# Minibinder swaps against an alphaproteobacterial shikimate kinase

Target, shikimate kinase from Alphaproteobacteria: MRRLKKTVVMVGMMGAGKTAVGTAVARSLAVPFLDSDEEIVKAAQRSIAEIFERDGEPFFRARETEVLARLLRGTPCILSTGGGAFLAETNRRLVQEAGVSVWLRADLDLLWQRVRHKTTRPLLRTGNPRETLRQLYEARVPLYSLADIVVDSAADLSIDEMAAKVVAALSARPDVLEEE

Starting 76-residue minibinder: MSRKERVKRFIRRIYVRIGFESESDKDAARDKFMEYAEENLSPEERRAFEFLFEFYLDGEIDGDELFLEMMEAVEQ

Predicted starting complex, target first:
Amino acid sequence: MRRLKKTVVMVGMMGAGKTAVGTAVARSLAVPFLDSDEEIVKAAQRSIAEIFERDGEPFFRARETEVLARLLRGTPCILSTGGGAFLAETNRRLVQEAGVSVWLRADLDLLWQRVRHKTTRPLLRTGNPRETLRQLYEARVPLYSLADIVVDSAADLSIDEMAAKVVAALSARPDVLEEE
Amino acid sequence: MSRKERVKRFIRRIYVRIGFESESDKDAARDKFMEYAEENLSPEERRAFEFLFEFYLDGEIDGDELFLEMMEAVEQ
């Protein structure tokens, strides 16, 4: 039996499979799967856009950090963050101190395959949409690369196979995942 | 106030007005947003938002994550 000792924070691009893989990892380890944005919305009882409009961005960022700190102090879980939380140095330091971060790295080709087959809008067909995706990807990769662990996503791996890779990487760290 | 801050304030106002978090017709919500926002976005921002909308329409990200991604795209 394995016991999770620290919360695992899943980071990565939209389309990398954070929710599906994170849910599978949580199930395998018998711990909750949580989403930090959802926890902020629950605490505030307002959407994030409403929080920005009513209270401002600095207020939202303070709430984001407070919720993250609370979740990291609680019972270990698998935590998905939205694209913004891990981009802030303060939040990365909290994760370093009290948890462990896992970057689900999906290469550009995988993300492109997911996007190109799902849209019928002329803009994507008439522009250079792969270059647009590359630009979005390149802006985020330097920050995601600061995660403690990198696990590569691949089209030929199932969600369960991806989850097993994450669990294996966590098992290599006895301070994170203990064999019982 | 900087251009980036003006754009971000404009976007959050339109975003709340449309109600993306509760909108059931995601395609109509995207079209309405772009109609209101087009003259206020740079070409780069517009292209980035079009890609973000594809993840939203696919259900990969929800309205709260979409909003946060838009704010980040403007900062970049």

The site had two main surfaces. Binder helix 3 lay across target Met14 and a nonpolar patch including Val115, Leu124, Pro129 and Leu133. Binder helices 1 and 4 covered target Ile48, Ala49 and Phe52, beside the acidic Glu53 and Glu57. All structures and binding outcomes here were computed, with no experiments behind them. Each mutant was made from the current lead, the best design at that point, and every swap refers to the binder.

## Helix 3 and the opposite surface

The first mutant combined p.Arg47Val and p.Phe51Leu. Arg47 had grazed target Thr132, while Phe51 had spread over target Val115, Leu124, Pro129, Thr132, Leu133 and Leu136. Predicted binding was stronger, and this mutant became the current lead. Val47 rested on target Pro129, and Leu51 kept target Val115, Thr132 and Leu133. Compact aliphatic groups may have fitted this patch better, although neither swap was tested alone.

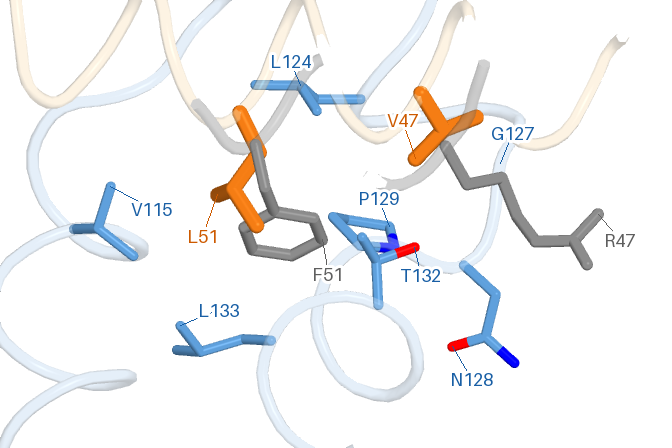
Swaps p.Arg47Val and p.Phe51Leu near target Val115, Pro129 and Leu133, with old side chains gray, new ones orange and target residues blue. These views use one predicted model apiece and draw its polar contacts as dashes; the text goes by what most predictions agree on, which may be fewer bonds.

Next, p.Val16His accompanied p.Leu57Tyr. Val16 in helix 1 had sat against target Ala49 and Glu50, and Leu57 had just reached target Arg121. The pair was predicted to weaken binding greatly. His16 lost target Ala49, and Tyr57 found no lasting partner. A larger, more polar ring may have suited position 16 poorly.

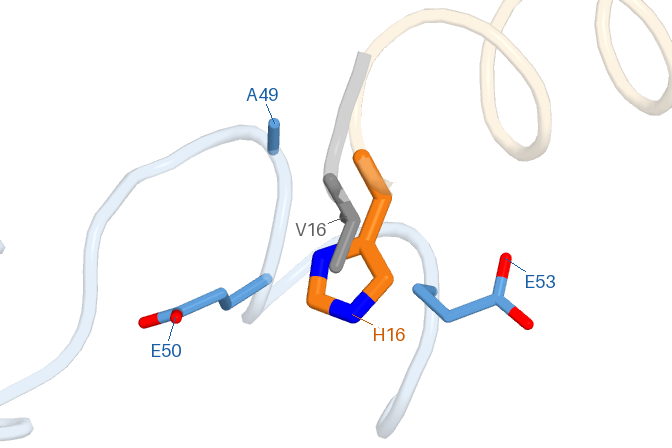
Swap p.Val16His beside target Ala49, Glu50 and Glu53.

## The charged rim

Swaps p.Asp58Asn and p.Glu72Leu replaced acids that had formed salt bridges with target Lys118 and Arg61, respectively. Predicted binding was essentially unchanged. Asn58 hydrogen-bonded to the backbone of target Arg114, while Leu72 made only glancing contacts. Relief of the repulsion between binder Glu72 and target Glu57 may have helped offset the lost bridges.

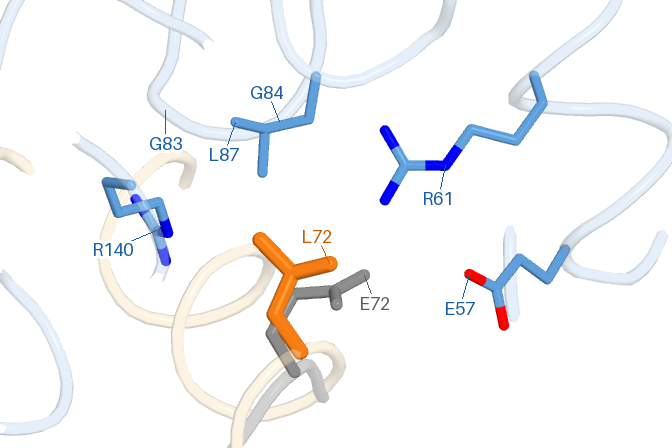
Swap p.Glu72Leu near target Glu57, Arg61 and Leu87.

Another mutant paired p.Glu50Asp with p.Asp58Asn, where the old residues had touched target Leu124 and Lys118. It roughly matched the current lead in silico. Asp50 contacted target Leu123 and Leu124, and Asn58 stayed against target Lys118 without the charge pair, suggesting that this bridge was dispensable.

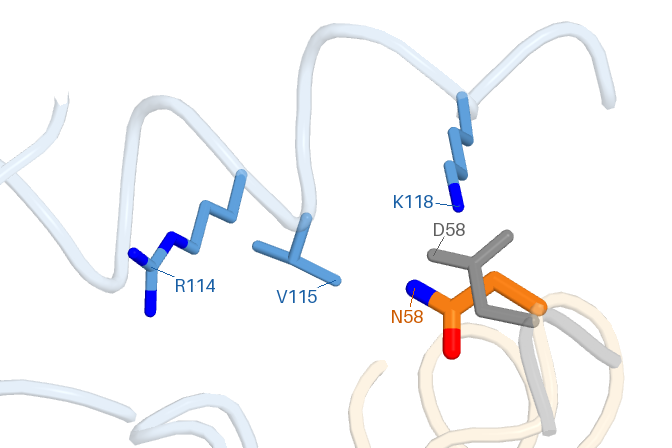
Swap p.Asp58Asn with target Arg114, Val115 and Lys118.

## Around target Met14 and Val115

In p.Arg13His with p.Phe55Thr, the old arginine had bridged to target Glu53, and the phenylalanine had covered target Met14, Gly15, Val115 and Leu133. The mutant underperformed in silico. His13 only brushed its partner, and Thr55 retained just target Met14. Threonine was probably too short to fill the space, though either swap could have contributed.

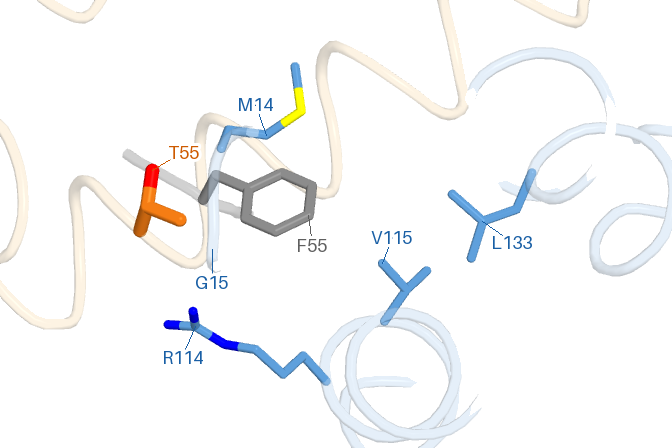
Swap p.Phe55Thr among target Met14, Gly15, Val115 and Leu133.

The reversion p.Leu51Phe came with p.Asp62Arg. Leu51 had contacted target Val115, Thr132 and Leu133, and Asp62 had sat in a loop near the like-charged target Glu38. The combination was expected to reduce affinity. Phe51 added target Trp112, Leu124 and Pro129, and Arg62 lay against target Glu38, but binder Leu52 lost target Met14 and binder Arg13 lost its bridge. The bulkier residues may have gained local contact at a cost elsewhere.

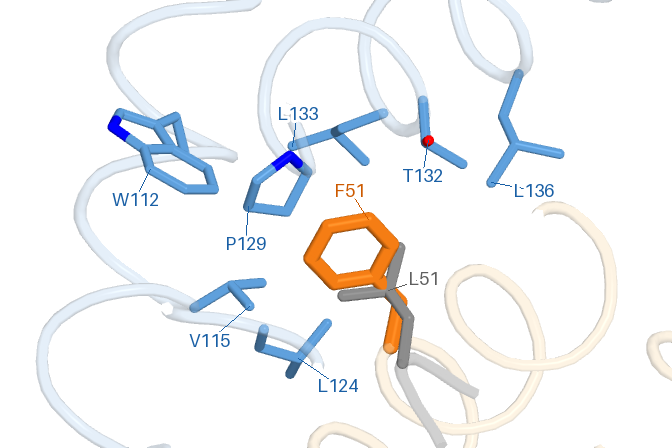
Swap p.Leu51Phe among target Trp112, Val115, Leu124 and Leu133.

Swaps p.Val47Gln and p.Glu54Gln both fell in helix 3. Val47 had touched target Pro129, while Glu54 had met target Thr119 and Leu124 and bridged to Arg121. Predicted binding held about level. Gln47 hydrogen-bonded to the backbone of target Asn128, and Gln54 lay along target Val115, Lys118, Leu123 and Leu124, perhaps an even exchange.

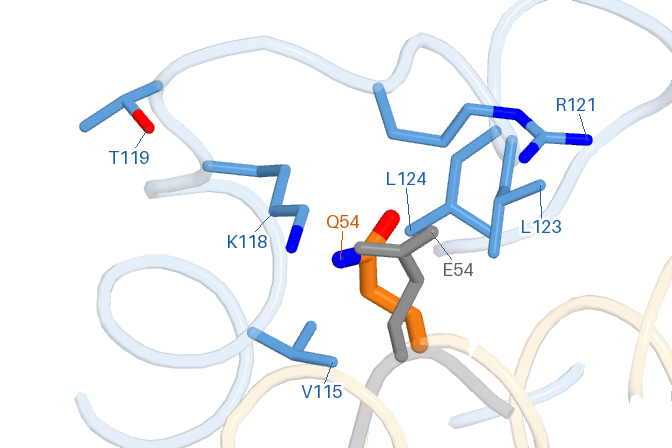
Swap p.Glu54Gln near target Lys118, Arg121 and Leu124.

## Helices 1 and 4 at target Phe52

Swaps p.Arg13Met and p.Glu72Pro replaced the salt-bridge partners of target Glu53 and Arg61. They were predicted to impair binding severely. Neither new residue held a contact, and binder Lys8, Arg12 and Val16 each lost one. Since other replacements at position 72 were tolerated, distortion of helix 4 by proline was a plausible cause, alongside the loss of Arg13.

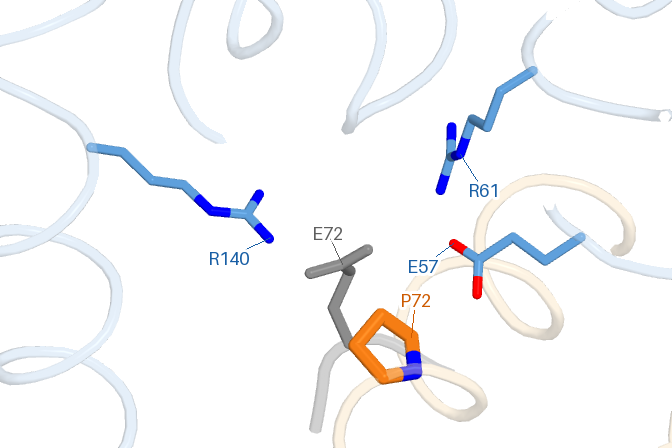
Swap p.Glu72Pro near target Glu57, Arg61 and Arg140.

The neighboring swaps p.Phe67Trp and p.Leu68Val followed. Phe67 had covered target Ile48, Ala49 and Phe52, and Leu68 had reached target Ile48, Phe52, Phe60 and Gly83. Predicted binding was much weaker. Trp67 kept the same partners, but Val68 lost target Phe52 and Gly83. The shorter valine may have left a gap, or the larger ring may have crowded the surface.

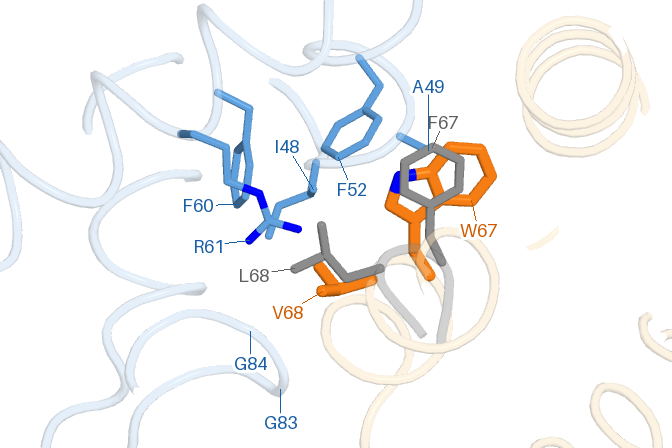
Swaps p.Phe67Trp and p.Leu68Val against target Ile48, Phe52 and Phe60.

## The edge near target Arg121

For p.Ala48Leu with p.Glu54Leu, the alanine had skimmed target Thr132, and the glutamate had engaged target Thr119, Arg121 and Leu124. Expected affinity hardly moved. Leu48 settled on target Thr132 and Leu54 on target Val115, which binder Leu51 no longer touched. Packing seemed to have been redistributed with little net gain.

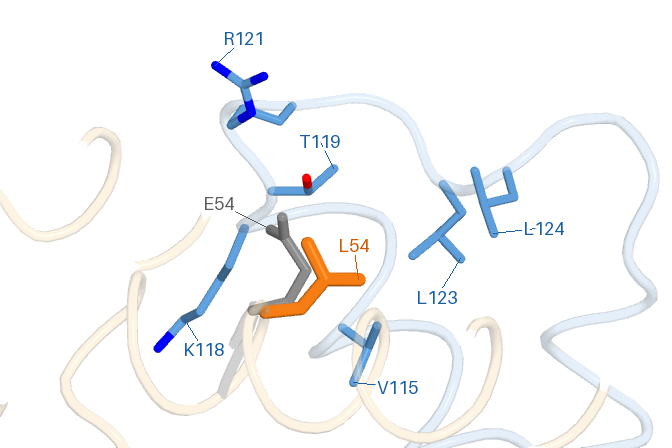
Swap p.Glu54Leu beside target Val115, Arg121 and Leu124.

Swaps p.Asp27Gln and p.Glu72Tyr neutralized acids paired with target Arg121 and Arg61. The mutant performed much like the current lead in silico. Gln27 scarcely reached its old partner, and Tyr72 leaned on target Leu87. Salt bridges that compete with water often contribute little, which may have applied here.

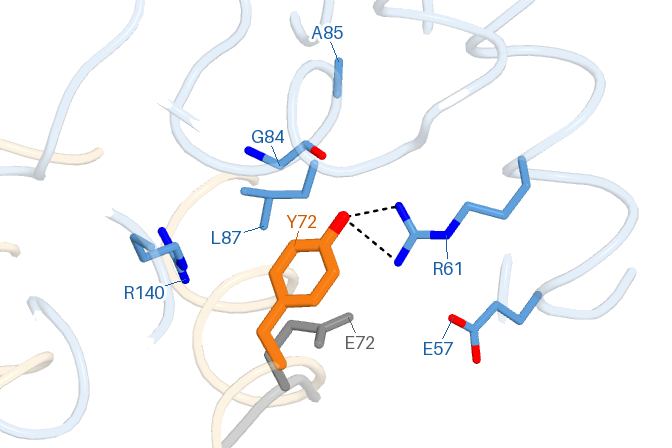
Swap p.Glu72Tyr near target Arg61 and Leu87.

## Helix 1 and target Glu53

Swaps p.Arg13His and p.Val16His were then combined. Arg13 had bridged to target Glu53, and Val16 had touched target Ala49 and Glu50. The mutant underperformed by a wide margin in silico. Neither histidine kept a partner, other helix 1 contacts disappeared, and binder Arg30, Phe33 and Met34 met target Leu123. The binder had apparently shifted as helix 1 disengaged.

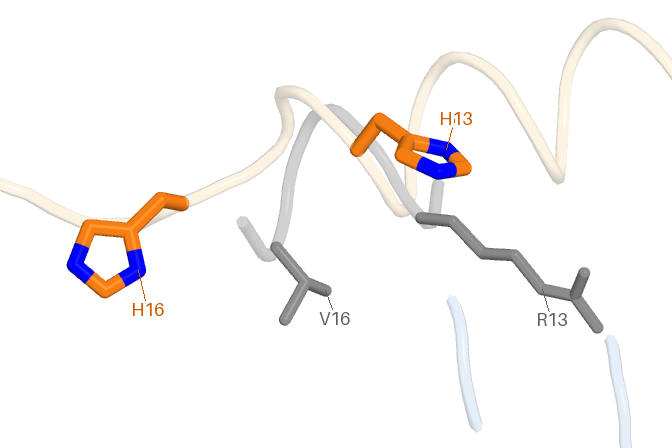
Swaps p.Arg13His and p.Val16His, with the old binder laid onto the new pose and no target residue near enough to draw.

Swap p.Arg12Ile was paired with p.Asp58Asn. Arg12 had lain on target Phe52 and bridged to Glu53, while Asp58 had bridged to target Lys118. The pair was predicted to improve binding, and both swaps entered the current lead. Ile12 contacted target Phe52 and Glu53, and Asn58 hydrogen-bonded to target His117 and the Arg114 backbone. Binder Arg13 lost its bridge, which therefore seemed nonessential. Because Asn58 had appeared in two neutral mutants, nonpolar packing by Ile12 was an attractive explanation, but it was never isolated.

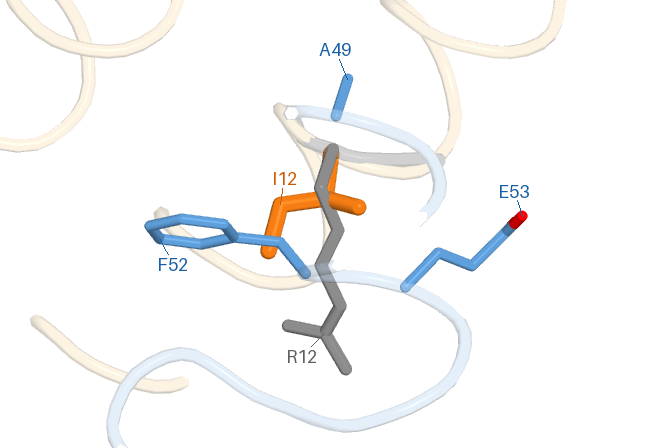
Swap p.Arg12Ile beside target Ala49, Phe52 and Glu53.

## Along helices 3 and 4

In p.Leu52Ile with p.Asp64Ser, the leucine had touched target Met14, and the aspartate had hydrogen-bonded to the backbone of target Ile48. Predicted binding resembled that of the new current lead. Ile52 kept its partner, and Ser64 contacted target Asp37 and Ile48 without the hydrogen bond. Removing a negative charge near target Asp37 may have compensated.

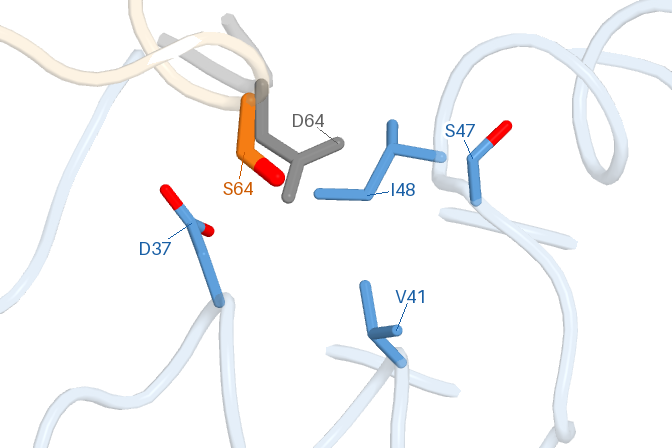
Swap p.Asp64Ser near target Asp37, Ser47 and Ile48.

Swaps p.Leu51Gly and p.Phe55Glu changed residues that together had covered target Met14, Gly15, Val115, Thr132 and Leu133. They were expected to reduce affinity sharply. No reliable bound arrangement emerged, so new contacts could not be assigned. Removing one side chain and charging the other probably dismantled the nonpolar face of helix 3.

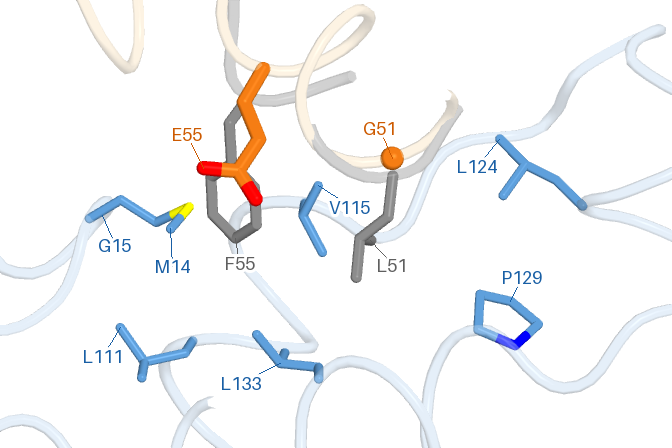
Swaps p.Leu51Gly and p.Phe55Glu, laid onto the earlier design's pose, near target Met14, Val115 and Leu133.

Swap p.Glu72Leu returned with p.Glu75Asp. Glu72 had bridged to target Arg61 near Glu57, whereas Glu75 had lacked a regular partner. The mutant roughly tied in silico. Leu72 touched target Gly83, and Asp75 approached target Glu57, possibly exchanging one repulsion for another.

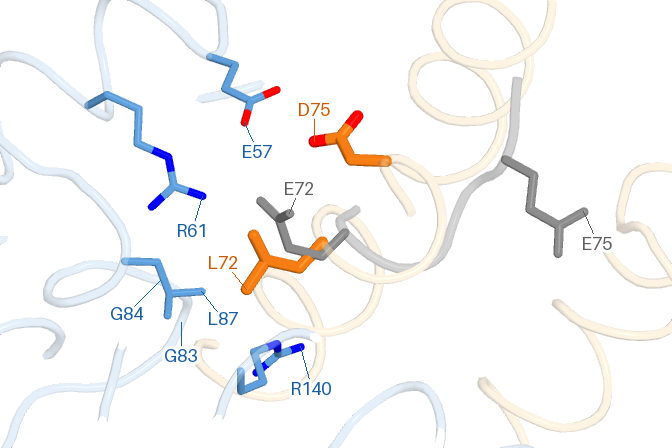
Swaps p.Glu72Leu and p.Glu75Asp near target Glu57, Arg61 and Gly83.

For p.Arg46Gln with p.Ala48Thr, the arginine had rested on target Leu123, and the alanine had grazed target Thr132. Little change in affinity was predicted. Gln46 largely withdrew while Thr48 closed on its partner, so two small effects may have canceled.

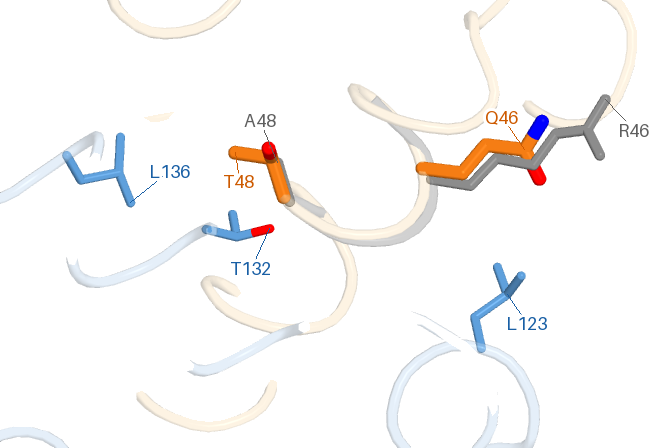
Swaps p.Arg46Gln and p.Ala48Thr with target Leu123, Thr132 and Leu136.

Swap p.Phe55Trp accompanied p.Glu69Gln. Phe55 had covered target Met14, Gly15, Val115 and Leu133, and Glu69 had touched target Met14 and bridged to Arg140. Predicted binding stayed about the same. Trp55 kept all those ring contacts except target Gly15, and Gln69 hydrogen-bonded to target Arg140. Both apparently preserved enough of the original chemistry.

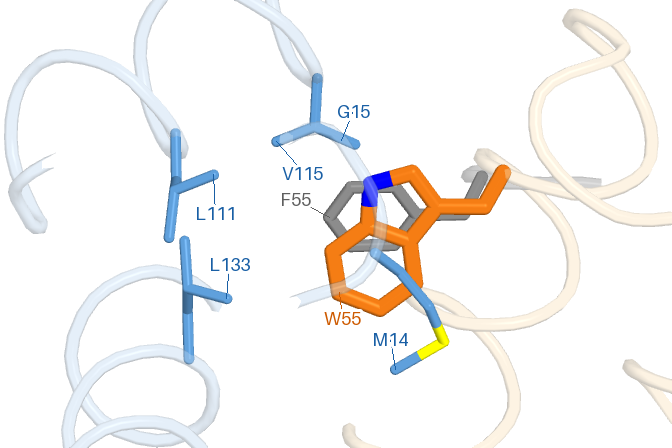
Swap p.Phe55Trp among target Met14, Val115 and Leu133.

## The whole interface

The best design carried p.Arg12Ile, p.Arg47Val, p.Phe51Leu and p.Asp58Asn. It outperformed the starting design in silico, with a confidently predicted interface.

Final sequence: MSRKERVKRFIIRIYVRIGFESESDKDAARDKFMEYAEENLSPEERVAFELLFEFYLNGEIDGDELFLEMMEAVEQ

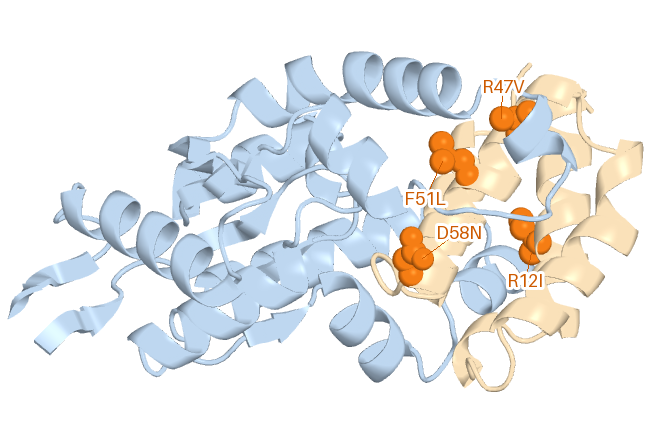
The final complex, with the target pale blue, the binder pale orange and side chains that differ from the start as orange spheres.

The predictions favored nonpolar packing on both target surfaces, although paired swaps left individual contributions uncertain. On binder helix 3, that meant leucine at 51, an aliphatic residue at 52 and an aromatic ring at 55, with valine or glutamine at 47. Around target Ile48, Ala49 and Phe52, it meant binder Ile12, Val16, Phe67 and Leu68. Binder positions 48, 54, 58, 64, 69 and 72 tolerated change, and several salt bridges proved expendable.

The predictions disfavored mutants with small or charged replacements at binder 51 and 55, histidine at 16, proline at 72, Phe51 with Arg62, or Trp67 with Val68. They also favored keeping binder Arg13, since every mutant that replaced it underperformed, though its salt bridge alone did not explain why.